The target is a PRELI/MSF1 domain-containing protein from Herpotrichiellaceae, with this sequence: MKIFASSYTFDYSWEEVSTNNWRKYCPWNDKASHVLAVDTISRHVDADTGILRTERLITCKQNAPQWILTILGGDTTSYVYEVSYVDPKAKKVTMCSTNMTWSNLLECRETVVYQPASHEPHAKTEFKQEAKIVAMCGGWQKIRTKIEEASIERFRENAARGREGFEMVLEMSRRAFGEEREKMKMAQ

The starting design is a 66-residue minibinder: MSEKSKEILKEFNEIVEKEKDEETKKFLKELYKTLNEEEQETLVYMSKTIGPKKAIKLFKWAYGIN

Modelled complex:
Amino acid sequence: MKIFASSYTFDYSWEEVSTNNWRKYCPWNDKASHVLAVDTISRHVDADTGILRTERLITCKQNAPQWILTILGGDTTSYVYEVSYVDPKAKKVTMCSTNMTWSNLLECRETVVYQPASHEPHAKTEFKQEAKIVAMCGGWQKIRTKIEEASIERFRENAARGREGFEMVLEMSRRAFGEEREKMKMAQ
Amino acid sequence: MSEKSKEILKEFNEIVEKEKDEETKKFLKELYKTLNEEEQETLVYMSKTIGPKKAIKLFKWAYGIN
């Protein structure tokens, strides 16, 4: 098993982050061009806690590691299952995902958490990401290590791209919101 | 030979019998001989999961064999 972990601080409030998180896969986001489809399977607000739970199936054009391409062949479509929780009381967004494609060879489980940053919590959001990568080739220890190392390197690259794409969504949302407020002021 | 090893060998022989490519059969047999029990079980698992040719490609890739 290999673990990837990273953190980052967005210069955006938790409210900005949580309300825009659903838009990070939008077709106009150039950093999300590998995402072919996003399907909402279920969406439910827990009456007691107010927590919004959303299940999604994400279809990606996988730019797979070379070892997958060598073994499985060509470009492949991959499927990712994602469950998200928006907890407005705790000001916490939690996103858990796992690959549905190639799960017989590789399991990648990711957890992402968004919370107000300890420094400037009204203006900044802390992003924490962890991925656990397990190759499904048990007794082949050298092969397992090589698969996991290749997969974590690719995950790191995709994670950076995903973060950049979400920052662009947040910037565009802030600009659009500012323009709408100016229009409302002028209409008074 | 343990009962587990006998079962693994039985499954391995079935895989080899189903394989039509003689070069693949030869490589499987030679590889099996070099593996311990846990690795042999993995070879059988991988051959059933992705097919023997792809299992061999994975092994060759990991060990730098062309």

The site combines helices and loops. The target's helices contribute Trp67, Ile71 and Leu72, along with Ile143, Lys146 and Ile147, while its loops supply Asn104, Leu105 and the stretch from Met136 to Trp140. At the start, the binder's third helix lies against the loops and its fourth against the helices. Structures and binding verdicts here all come from computation, with nothing measured. Each mutant is compared with the reference, the best design so far, and every mutation is in the binder.

Ala55→Lys, in the fourth helix, is predicted to bind worse. The alanine has no steady contact with the target, and the mutant cannot be placed with confidence, so contacts offer no explanation. A long, charged side chain may fit poorly within the binder itself.

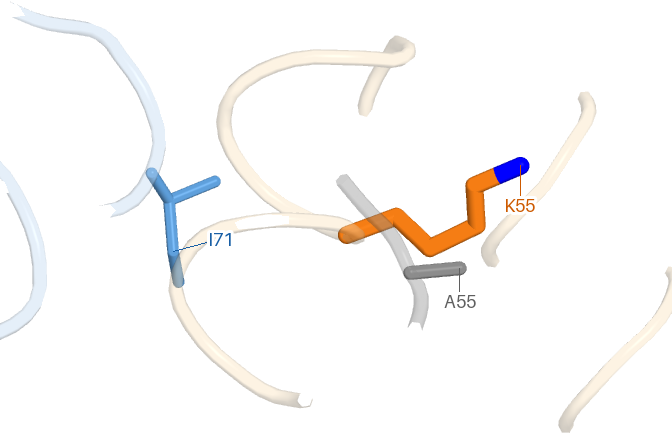
Ala55→Lys overlaid on the reference pose near target Ile71, with the old side chain gray, the new one orange and target residues blue. Throughout, dashed lines are the polar contacts of just the one model drawn; the description keeps to bonds found in a majority of the models.

With Lys57→Tyr, predicted affinity decreases. This lysine also lacks a lasting contact, and the aromatic replacement leaves the binding mode uncertain. The cause is unclear.

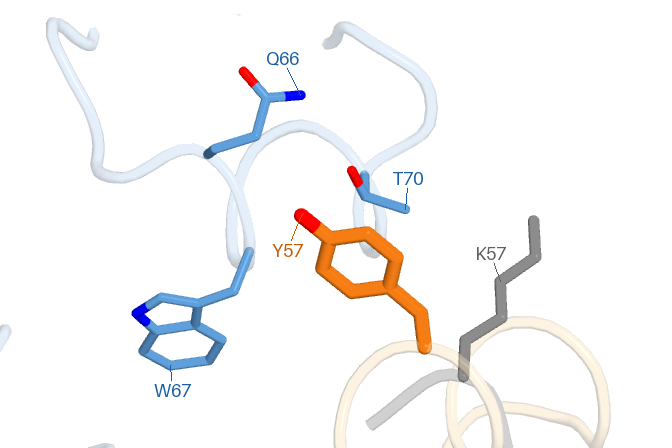
Lys57→Tyr with target Gln66, Trp67 and Thr70.

Ala62→Val is predicted to bind about as well as the reference. Alanine rests on target Ile143, while valine also reaches Trp140, Lys142 and Lys146. Elsewhere, binder Glu38 gains a hydrogen bond to the target's Gln141 backbone, and binder Thr42 meets Ile143. The extra contacts bring no predicted advantage, and alanine stays.

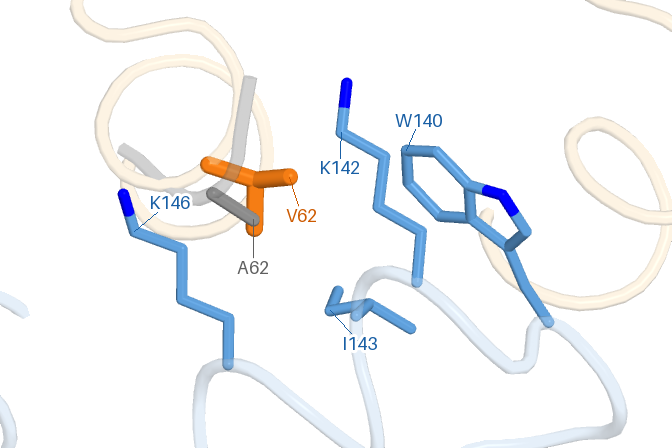
Ala62→Val with target Trp140, Lys142, Ile143 and Lys146.

Trp61→Tyr is expected to be a weaker binder. The tryptophan lies against target Trp67, Lys146 and Ile147, with a backbone hydrogen bond linking it to Lys146. With tyrosine, no reliable arrangement emerges. Its smaller ring probably covers this largely nonpolar patch less well.

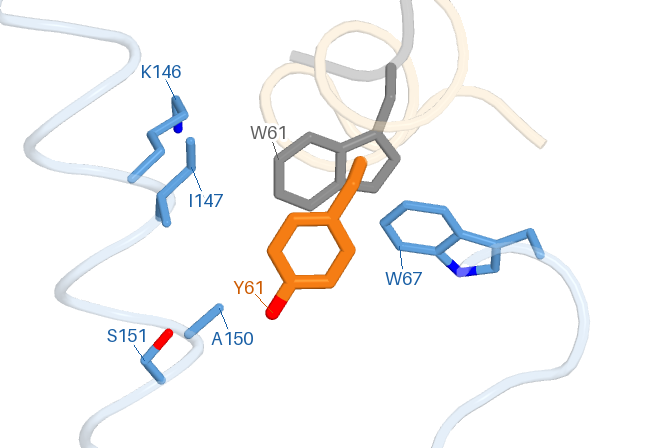
Trp61→Tyr with target Trp67, Lys146, Ile147 and Ala150.

Lys54→Arg is predicted to bind better. Lysine only grazes target Ile71 and Leu72, whereas arginine settles against Leu72 and hydrogen-bonds to its backbone. The charge is unchanged, so the gain plausibly comes from arginine's reach and its flat guanidinium group, a good donor for a backbone carbonyl. This mutant becomes the reference.

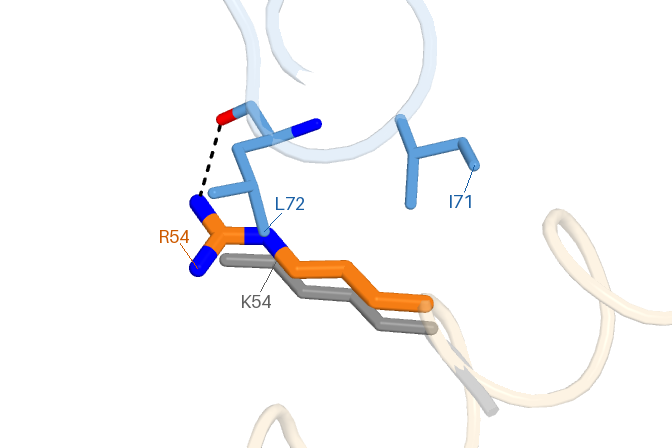
Lys54→Arg with target Ile71 and Leu72.

Combining Glu39→Tyr, Tyr45→Leu and Phe59→Met sharply decreases predicted affinity. In the reference, binder Glu39 and Phe59 both touch target Trp140, and binder Tyr45 covers the target's Met136 and Cys137. The mutant has no dependable pose. Losing aromatic rings beside this loop could matter, but the mutations cannot be judged separately.

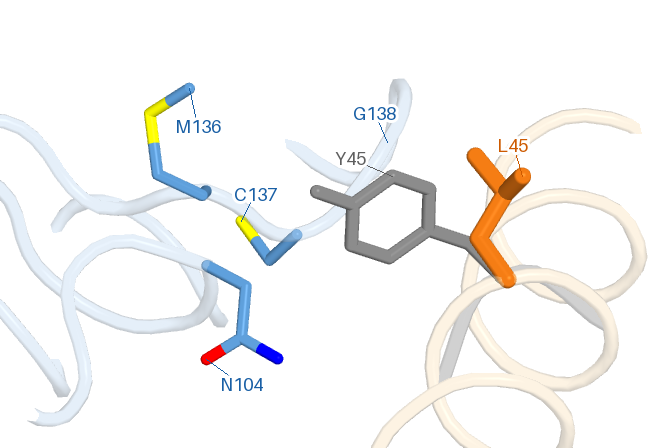
Tyr45→Leu overlaid on the reference pose near target Asn104, Met136 and Cys137.

The mutant with Glu38→Lys, Tyr45→Arg and Phe59→Leu is expected to be a much weaker binder, and its placement is unresolved. It removes the same rings and reverses the charge of Glu38, which lies against target Gly139 and Trp140. Added positive charge may suit this mostly nonpolar loop poorly, though that effect is not isolated.

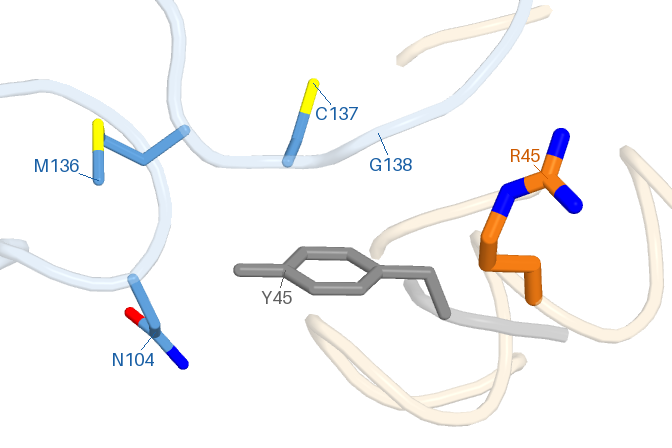
Tyr45→Arg with target Asn104, Met136 and Cys137.

Together, Gln40→Arg, Met46→Leu and Ser47→Leu greatly increase predicted affinity. Positions 40 and 47 make no steady target contact before or after. Met46 sits on target Cys137, while its replacement just brushes Leu105, Cys137 and Ile143. Other contacts shift: binder Leu35 picks up target Trp140, Leu58 picks up Ile147, and Ala62 trades Trp140 for Lys146, while Tyr45 loses Met136.

The new side chains do little at the interface, so the benefit may be indirect, perhaps through a steadier or better-seated third helix. Leucine does favor helices more than serine, but no single mutation can take the credit. All three are carried into the new reference.

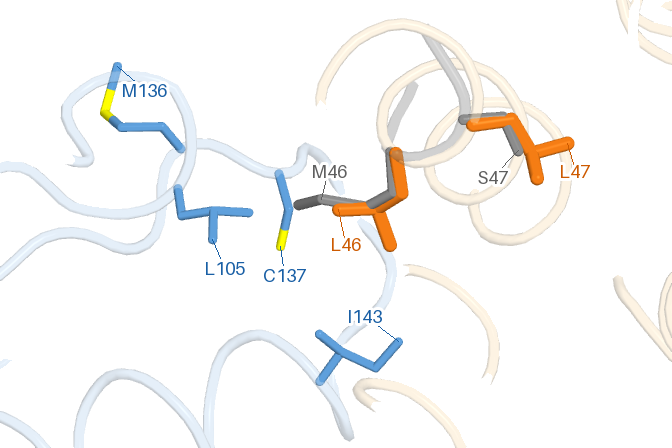
Met46→Leu and Ser47→Leu with target Leu105, Met136, Cys137 and Ile143.

Glu39→Met, Thr49→Asn and Trp61→Ala give a design predicted to bind far worse, with no clear docking position. Binder Glu39 touches target Trp140, and Thr49 only skims Asn104. Binder Trp61 now spans the target's Trp67, Lys146, Ile147 and Ala150, a surface alanine cannot cover. That is a likely contributor, given the earlier result with tyrosine.

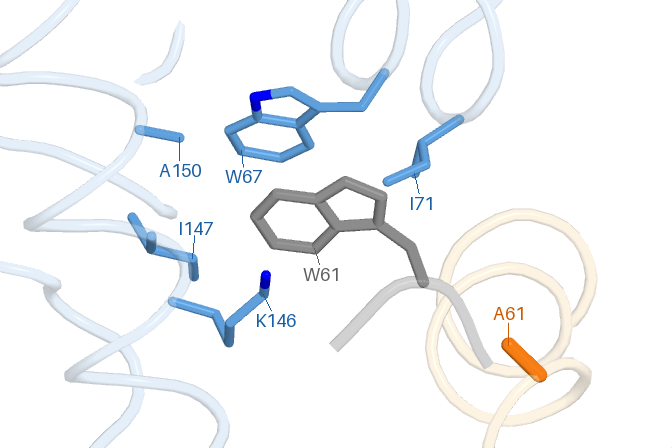
Trp61→Ala overlaid on the reference pose near target Trp67, Lys146, Ile147 and Ala150.

Predicted affinity decreases steeply with Arg54→Tyr. The arginine lies along target Ile71 and Leu72 and keeps its hydrogen bond to the Leu72 backbone, while the mutant finds no convincing fit. A rigid ring probably cannot follow the path of a flexible arginine or lysine, and it also lacks their positive charge.

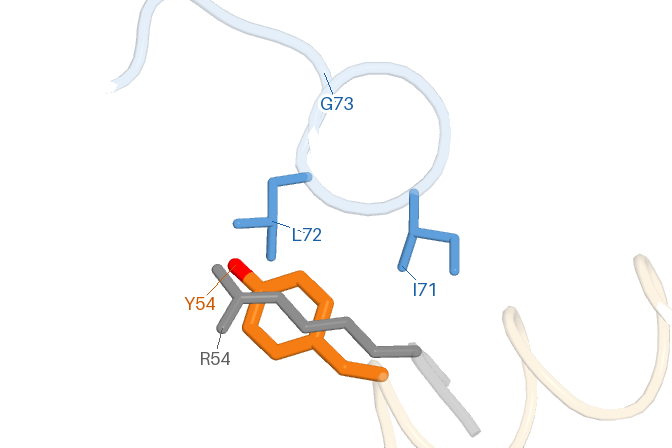
Arg54→Tyr with target Ile71, Leu72 and Gly73.

Leu31→Tyr, Thr42→Arg and Ile50→Trp are together predicted to bind much worse. Binder Leu31 is at the fringe of target Trp140, and Ile50 leans on Leu105. Binder Thr42 nestles against the target's Cys137 and Trp140, hydrogen-bonding to the backbone of both and of Gly139. Every replacement is larger, so crowding may explain why the complex is no longer well defined.

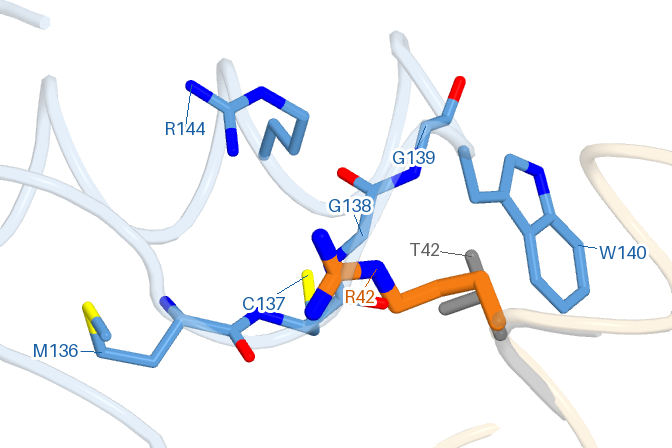
Thr42→Arg overlaid on the reference pose near target Cys137, Gly139 and Trp140.

A much weaker binder is expected from Leu35→Asp, Trp61→Ile and Ala62→Gly. The changes put a charge where binder Leu35 meets target Trp140, remove the broad ring at 61, and delete the methyl group that touches target Ile143 and Lys146. Each could cost nonpolar contact, and glycine may also loosen the helix. The model cannot seat this mutant reliably.

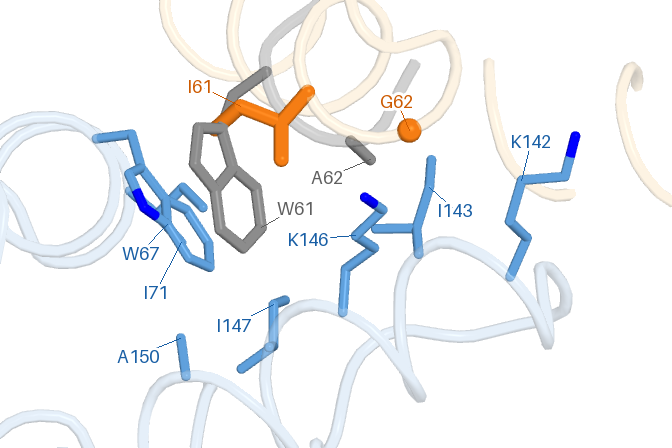
Trp61→Ile and Ala62→Gly with target Trp67, Ile143, Lys146 and Ile147.

On the current reference, Ala62→Val leaves predicted affinity essentially unchanged. Valine keeps alanine's contacts with target Ile143 and Lys146 and adds Lys142. However, binder Arg54 loses target Ile71, and binder Leu58 loses Ile143. The position seems to have room for valine without profiting from it, so alanine is retained.

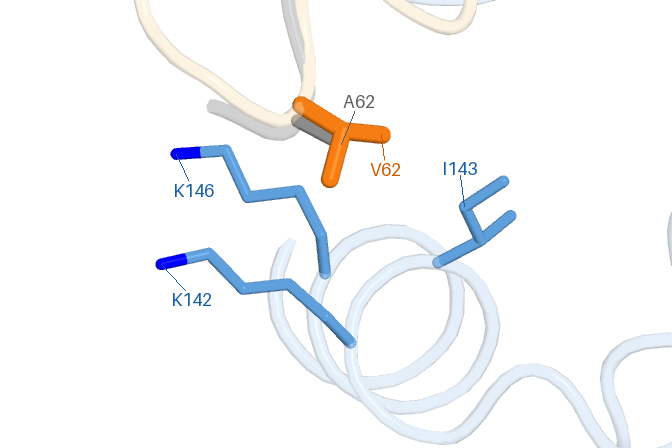
Ala62→Val with target Lys142, Ile143 and Lys146.

For Thr42→Ser, Leu46→Trp and Ala62→Met, predicted affinity decreases greatly and the pose becomes uncertain. Serine keeps a hydroxyl but lacks threonine's methyl beside target Cys137 and Trp140. Tryptophan and methionine add bulk where smaller side chains sit near target Ile143. Either lost packing or crowding could be responsible.

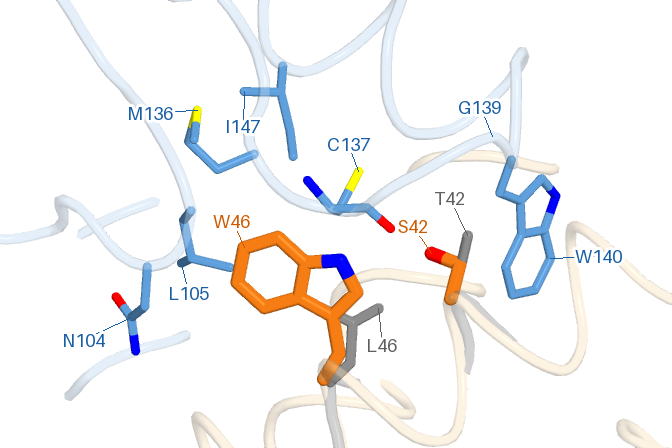
Thr42→Ser and Leu46→Trp overlaid on the reference pose near target Leu105, Cys137 and Trp140.

The design carrying Glu38→Tyr, Glu39→Phe and Leu43→Glu is predicted to bind far worse. The binder's glutamates touch target Gly139 and Trp140 respectively, while Leu43 makes glancing contact with Trp140. Aromatic rings can stack on tryptophan, but here no trustworthy complex results. They may not fit, or a charge at 43 may disturb the binder's own packing.

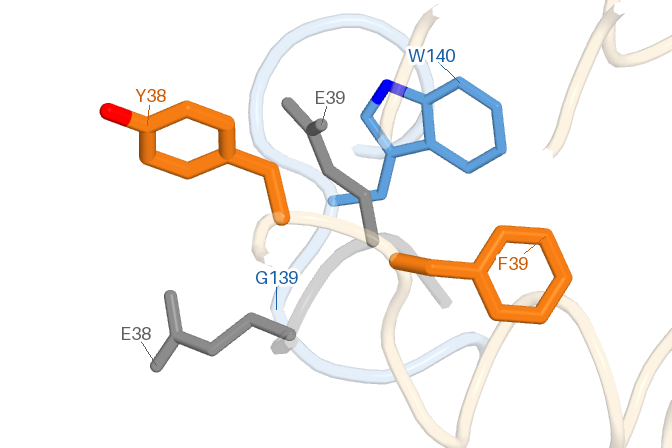
Glu38→Tyr and Glu39→Phe overlaid on the reference pose near target Gly139 and Trp140.

Leu35→Phe, Arg54→Gly and Tyr63→Phe make for a far weaker expected binder, whose position on the target is in doubt. Binder Leu35 rests on target Trp140, and Tyr63 hydrogen-bonds to that residue while lying against it and Lys142. Phenylalanine lacks the tyrosine's hydroxyl, and glycine removes the arginine that holds target Leu72. These losses may add up, though their shares are unknown.

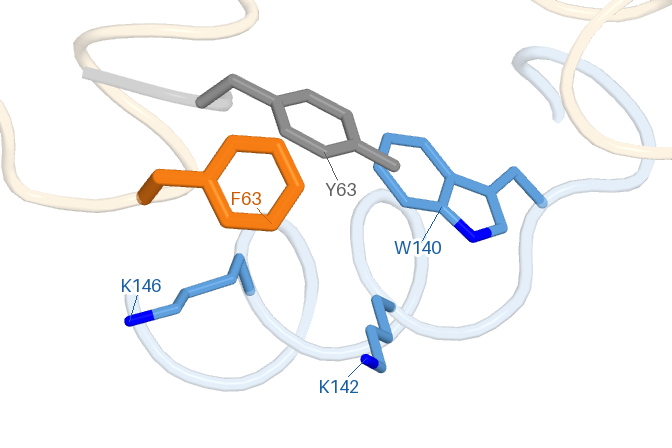
Tyr63→Phe with target Trp140, Lys142 and Lys146.

The best design overall carries Gln40→Arg, Met46→Leu, Ser47→Leu and Lys54→Arg. It is predicted to bind far better than the start, with a confidently modelled interface. Its sequence is: MSEKSKEILKEFNEIVEKEKDEETKKFLKELYKTLNEEERETLVYLLKTIGPKRAIKLFKWAYGIN

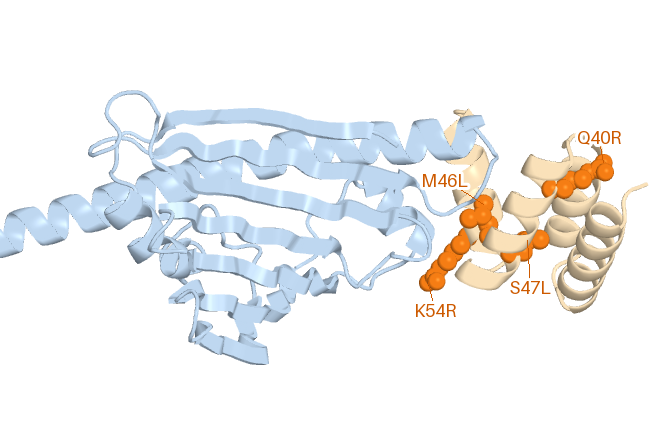
The final complex, with the target pale blue, the binder pale orange and side chains that differ from the start as orange spheres.

The predictions favor a binder that holds both the target's helices and its Trp140 loop. On the helical side, single mutations support a broad tryptophan at binder position 61, over target Trp67, Lys146, Ile147 and Ala150. They also support arginine at 54, donating a hydrogen bond to the target's Leu72 backbone. Binder Leu58, never varied, adds nonpolar packing between them, and a small alanine or valine suits 62.

On the loop side, the favored design uses a compact threonine at 42 to hydrogen-bond to the target backbone, with Leu35, Glu39, Phe59 and Tyr63 surrounding target Trp140. Binder Tyr45 covers target Cys137 and hydrogen-bonds to the Asn104 backbone, while Ile50 meets Leu105. These positions were changed only in combinations, so their individual needs are less certain. Likewise, binder Arg40, Leu46 and Leu47 are favored as a set, despite little direct contact.

The predictions argue against a smaller side chain at 61, tyrosine at 54 or 57, and lysine at 55. They also disfavor the combinations that add bulk or strip aromatic rings around the target's Trp140 loop.